Nanobody substitutions against a Terrabacteria restriction endonuclease

The target is a restriction endonuclease from the Terrabacteria group, possibly one domain of the full protein: MGLFSKKKKDIHFEIVTGNDFEHIIAYYFQLTGAKKVEVSPPSNDGGKDVVFYEKKKKYIVECKKYTSQKIGRPKIQQFHSAIINENAAGGIFITTSYFTLAAIEYAQKHSIEIWDKDVLYTKLKKAKMNPRFHF
The binder is a nanobody, and the first baseline was this sequence: QVQLQESGGGLVQAGGSLRLSCAASGTTDDIYTMGWYRQAPGKEREFVATIYRFGSAKYADSVKGRFTISRDNAKNTVYLQMNSLKPEDTAVYYCAVNLSARLDVPYWGQGTQVTVSS

Folding the sequences together gives this model.
């Protein structure tokens, strides 16, 4: 009886730059079933770092690798504009830090998904990803 | 047109629990956000909780640790588990749904009354 289900082994990453962070985020979405996952080239507009599709709907991701600086409302507002300009169905702002209250309130009001450090690490752990961040 | 049907409201003693449900119909598109707001008599409607398509949730400070939001994407249904209820939780609870972050006008349910007696 019985196939024994094997768990996927943990994967370890060294995250030195913001670009490294963008790539492990893209890998996370690939592992969790997203389609056409792409890391965007550097952009003067600063509005999206990863693009992916789910059920043919476009989603954009902004990544900020910070030691301790919190993400304020202006960065969320800029990201909101990027969602509109990209004609995306939605977007996710992801950071290794935290958001100010004003940023959280703006994101909630405008249906912008945000992942602070705690949410991020929980999701990476569930995916068996073990990043080591260098700041 | 998206239709929202809330259920699970009622009368409960302080310290008790209730589970609210809201089923969305009338669309086959993915729903981006689902959430709950509440309005007590004579007060403005206030945020309670939101759950996003990709799994993060946000809560009002007044309900953190007591309320848990979840969603079943296959059923387009959002749930609010309300534990350790207090009289100040008494309100009409409204389901709110956004189909996209591009359009900032949610669909609203008709509301369900939650009454917490002391």
Every structure and every outcome described here was computed by a structure prediction model; no assay has measured any of it.

The first round made the substitution Ser56→Asp in CDR2, with residues numbered sequentially along each chain. Ser56 hydrogen-bonded to the target's Glu113 through both its backbone and its side chain, and packed against it. The substitution was predicted to be damaging, so the baseline stayed as it was. The model settled on no reliable placement for Asp56, so its contacts cannot be read. A likely reason is charge: aspartate brings a second negative group towards Glu113.

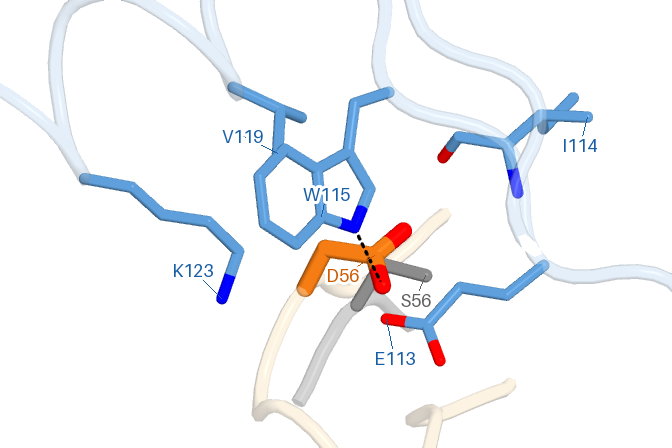
Close-up of Ser56→Asp, with the old side chain gray, the new one orange and the target's Glu113, Ile114, Trp115, Val119 and Lys123 blue. Only one of the repeated predictions is pictured each time, with dashes for its possible hydrogen bonds; the text counts only contacts that most of the models share.

The next round made the substitution Ala57→Thr, also in CDR2. Ala57 had no steady contact with the target. The variant was a better predicted binder and became the baseline. Thr57 made no steady contact either. Nearby, the binder's Lys58 moved its packing from the target's Ile114 to Ile104, and Tyr52 lost a hydrogen bond to the backbone of Ile112. These shifts do not explain the gain.

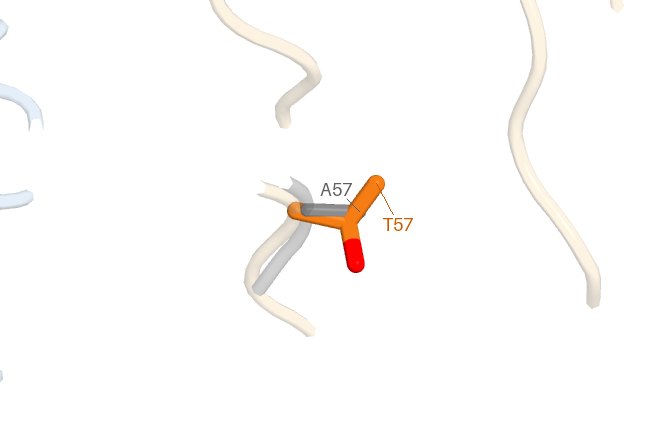
Close-up of Ala57→Thr, where no target residue lies near enough to be drawn.

Two substitutions came together next: Asp29→Glu in CDR1 and Arg53→Pro in CDR2. Asp29 formed a salt bridge with the target's Lys57, and Arg53 formed one with Glu54, although Arg53 also sat near the like-charged Lys55. The pair was strongly disfavored by the calculation, and the baseline was kept. Neither new residue was placed with confidence. Proline carries no charge to pair with Glu54, which may have contributed, but the round cannot divide the loss between the two positions.

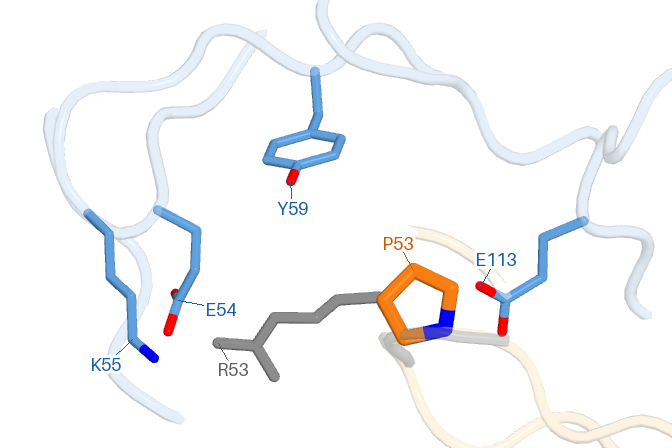
Close-up of Arg53→Pro, with the target's Glu54, Lys55, Tyr59 and Glu113.

The substitution Ser100→Gly followed, in CDR3. Ser100 packed against the target's Ala89 and its side chain hydrogen-bonded to that residue's backbone. The glycine variant was a poorer predicted binder and was not carried forward. No dependable contacts could be read for Gly100. Glycine has no side chain to fill the space beside Ala89, and it may also loosen the loop.

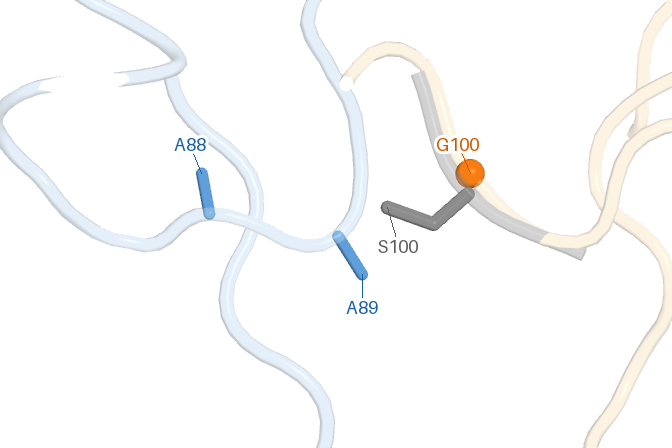
Close-up of Ser100→Gly, with the target's Ala88 and Ala89.

Another paired round combined Tyr52→Lys and Phe54→His, both in CDR2. Tyr52 packed on the target's Ser111, Ile112 and Glu113. Phe54 lay against Phe52, Glu54, Tyr59, Ile92 and Glu113, while its backbone hydrogen-bonded to Glu113 and Lys123. Together the substitutions were predicted to be severely damaging, and the baseline did not move. The model gave no trustworthy position for either replacement. Exchanging two large aromatic side chains for more polar ones probably weakened the packing, though the separate contributions are unknown.

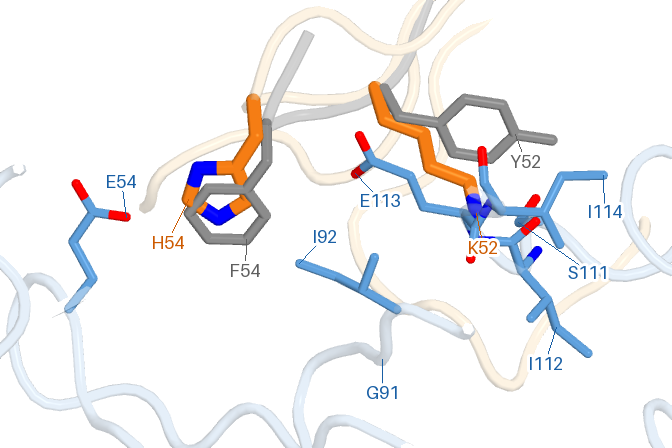
Tyr52→Lys and Phe54→His laid onto the earlier design's pose, with the target's Glu54, Gly91, Ile92, Ser111, Ile112, Glu113 and Ile114.

The substitution Ser56→Gly returned to CDR2. In the current baseline, Ser56 packed on the target's Glu113, bonded to it through its backbone, and used its side chain to hydrogen-bond to the backbone of Ile114. The calculation disfavored the change, and serine was retained. Gly56 had no confidently modelled contacts. Glycine cannot supply the side-chain hydrogen bond, which offers a plausible reason.

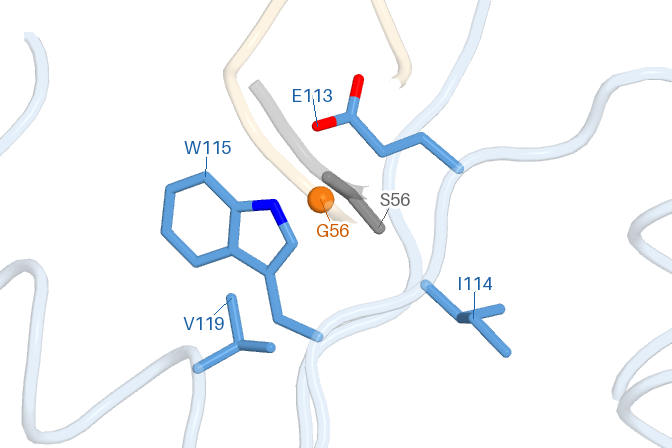
Close-up of Ser56→Gly, with the target's Glu113, Ile114, Trp115 and Val119.

The next substitution was Phe54→Leu, at the CDR2 residue whose ring packed on the target's Phe52, Glu54, Tyr59, Ile92 and Glu113. This was a much poorer predicted binder, so Phe54 remained in the baseline. Leu54 was not placed reliably. Leucine is nonpolar but smaller and lacks an aromatic ring, which suggests that greasiness alone does not satisfy this site.

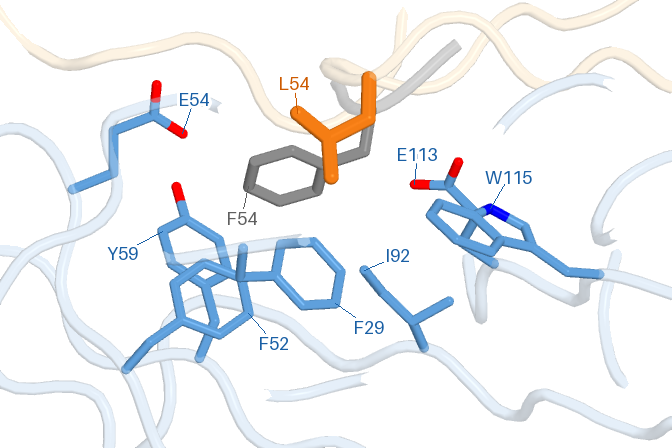
Phe54→Leu laid onto the earlier design's pose, with the target's Phe29, Phe52, Glu54, Tyr59, Ile92, Glu113 and Trp115.

The substitution Lys58→Leu came next, at the end of CDR2, where Lys58 packed on the target's Ile104. It was predicted to be highly advantageous and became the baseline. Leu58 packed on both Ile104 and Gln108. Elsewhere, Tyr52 regained its hydrogen bond to the backbone of Ile112, while the binder's Asp104 lost its packing on His110. A nonpolar side chain probably suits the surface around Ile104 better than a charged lysine.

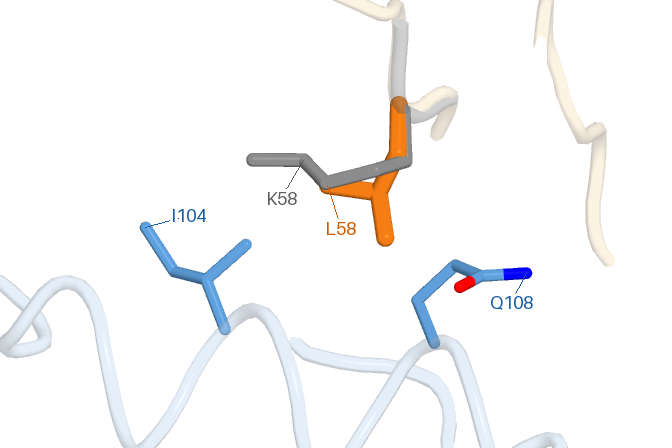
Close-up of Lys58→Leu, with the target's Ile104 and Gln108.

The substitution Phe54→Tyr kept an aromatic ring at position 54, where phenylalanine packed on the same five target residues as before. The variant was a poorer predicted binder, and the baseline was unchanged. Tyr54 kept all the packing and both backbone hydrogen bonds, and even added a hydrogen bond to the target's Glu54. The listed contacts therefore do not account for the loss; the extra polar hydroxyl may simply be unwelcome in a largely nonpolar setting.

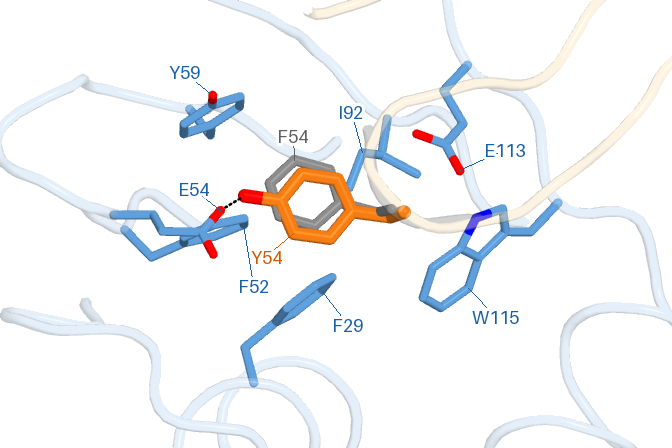
Close-up of Phe54→Tyr, with the target's Phe29, Phe52, Glu54, Tyr59, Ile92, Glu113 and Trp115.

The following round joined Tyr32→Trp in CDR1 to Leu58→Ile in CDR2. Tyr32 packed on the target's Tyr59, Gly90 and Ser111 and hydrogen-bonded to the backbone of Gly91; Leu58 packed on Ile104 and Gln108. The combination was strongly favored by the calculation and became the baseline. Trp32 packed on Tyr59, Gly90, Gly91, Ile92 and Ser111, with its hydrogen bond now to the backbone of Ser111. Ile58 added Ile114 to its packing. Phe54 gained contact with Phe29 and Trp115 while giving up Glu54 and Tyr59, and Ser100 gained a hydrogen bond to Tyr59. Broader nonpolar contact is a reasonable explanation, but the credit cannot be split.

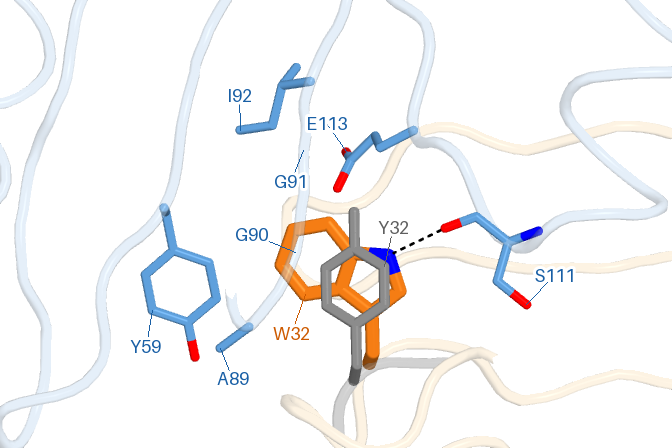
Close-up of Tyr32→Trp, with the target's Tyr59, Ala89, Gly90, Gly91, Ile92, Ser111 and Glu113.

Tyr52→His in CDR2 was then paired with Leu103→Tyr in CDR3. Tyr52 packed on the target's Ser111, Ile112 and Glu113 and hydrogen-bonded to the backbones of Ala107 and Ile112; Leu103 packed on Ser111. The pair was predicted to be damaging, and the baseline held. His52 kept the packing but lost both hydrogen bonds, and Tyr103 had no steady target contact. Those lost contacts may explain the result, without showing which position mattered more.

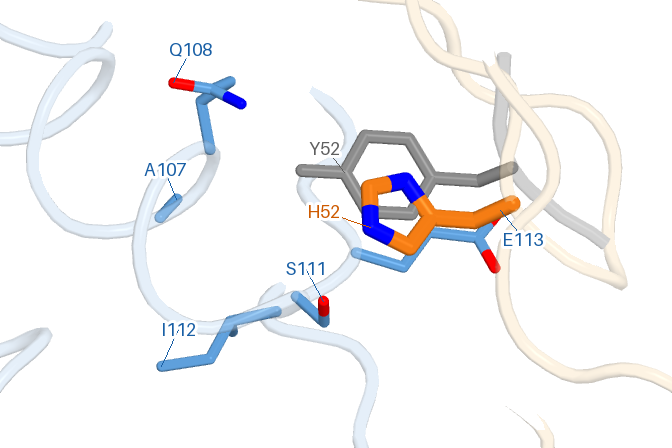
Close-up of Tyr52→His, with the target's Ala107, Gln108, Ser111, Ile112 and Glu113.

The substitution Ser100→Thr revisited CDR3, where Ser100 now packed on and hydrogen-bonded to the target's Tyr59. It was predicted to be tolerated, with essentially no change, so serine stayed in the baseline. Thr100 packed on Ala89 instead. The binder's Trp32 and Phe54 also exchanged some contacts, and these gains and losses may roughly have balanced.

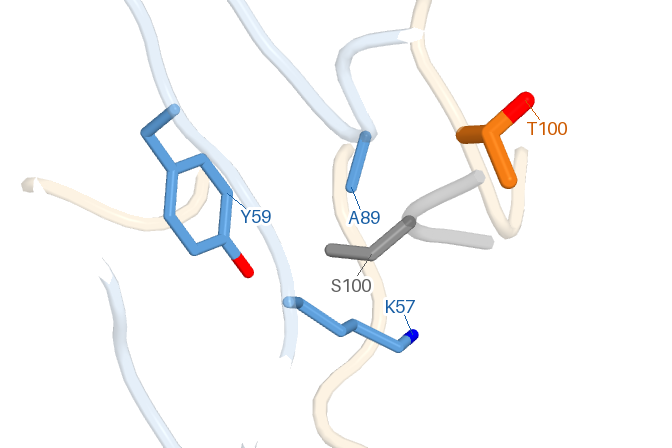
Close-up of Ser100→Thr, with the target's Lys57, Tyr59 and Ala89.

Another round combined Asp30→Tyr in CDR1 with Arg53→Tyr in CDR2. Asp30 formed a salt bridge with the target's Lys55 despite lying near the like-charged Glu54, and Arg53 formed a salt bridge with Glu54. Together they made a poorer predicted binder, and the baseline was kept. Tyr30 made only marginal contact with Tyr59, while Tyr53 packed on and hydrogen-bonded to Glu54. Phe54 also lost its contacts with Glu113 and Trp115. The loss of two charge pairings is a likely factor, though the two substitutions were not tested apart.

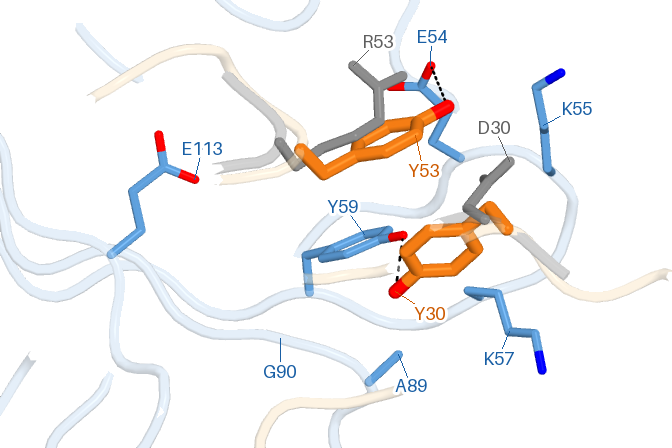
Close-up of Asp30→Tyr and Arg53→Tyr, with the target's Glu54, Lys55, Lys57, Tyr59, Ala89, Gly90 and Glu113.

The substitution Ser100→Ala removed the hydroxyl that hydrogen-bonded to the target's Tyr59. The calculation ranked the variant level with the baseline, which was left in place. Ala100 still packed on Tyr59, so the hydrogen bond appears to add little to predicted binding.

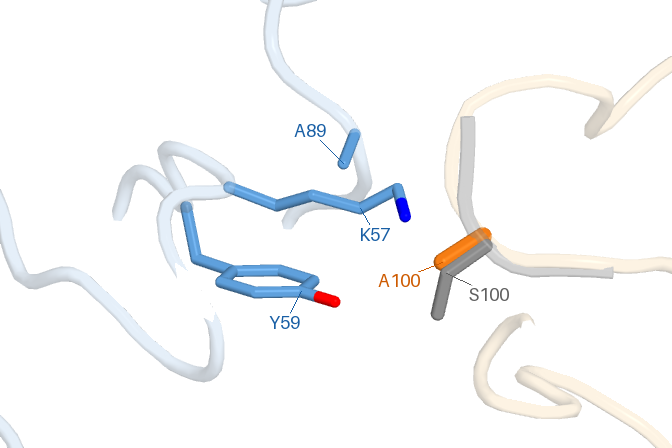
Close-up of Ser100→Ala, with the target's Lys57, Tyr59 and Ala89.

The substitution Thr33→Val was made in CDR1, where Thr33 packed on the target's Ser111. It too was predicted to be tolerated, with no appreciable difference, and threonine was retained. Val33 only grazed Ser111. The two side chains are similar in size, and this contact seems to carry little weight.

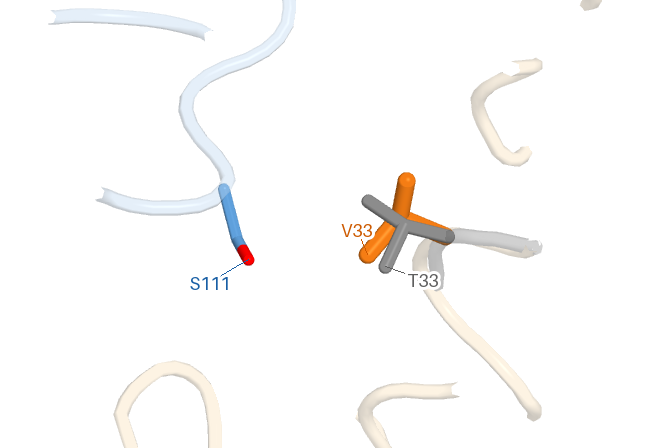
Close-up of Thr33→Val, with the target's Ser111.

The overall best design was therefore the one carrying Tyr32→Trp, Ala57→Thr and Lys58→Ile relative to the start, and it was a far better predicted binder than the starting nanobody: QVQLQESGGGLVQAGGSLRLSCAASGTTDDIWTMGWYRQAPGKEREFVATIYRFGSTIYADSVKGRFTISRDNAKNTVYLQMNSLKPEDTAVYYCAVNLSARLDVPYWGQGTQVTVSS

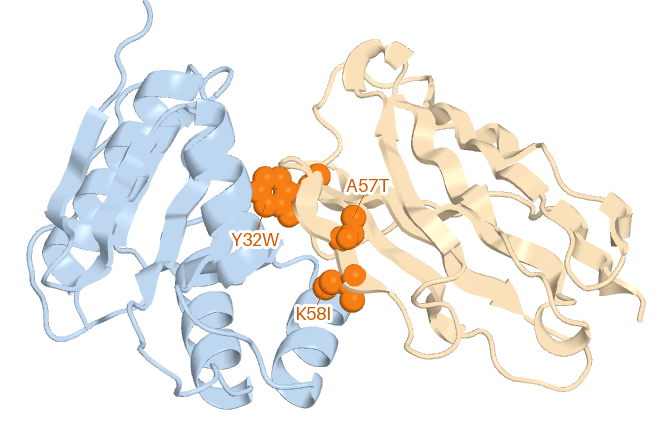
The whole final complex, with the target pale blue, the binder pale orange and the side chains that differ from the start shown as orange spheres.

For this target, the predictions favor a nonpolar, aromatic core flanked by polar and charged contacts. Position 54 carries the clearest demand: phenylalanine, facing Phe29, Phe52, Ile92 and Trp115 in the final model. Leucine and tyrosine each fell short alone, and histidine failed as part of a pair. Position 58 favors a nonpolar side chain near Ile104 and Gln108; leucine clearly outranked lysine, while isoleucine was tested only alongside Trp32. A broad aromatic residue at 32 is promising for the same reason, with the same uncertainty.

Position 56 favors serine, small and able to hydrogen-bond near Glu113 and Ile114; both a negative charge and a bare glycine were disfavored. Position 100 accepts serine, threonine or alanine, but glycine is best avoided, although it was tried on an earlier baseline. Threonine at 57 is favored for reasons the contacts do not reveal, and position 33 accepts threonine or valine.

The remaining advice is more tentative, because it rests on paired substitutions. Keeping Tyr52 and Leu103 looks prudent, as does preserving the charge pairings of Asp29 with Lys57, Asp30 with Lys55, and Arg53 with Glu54.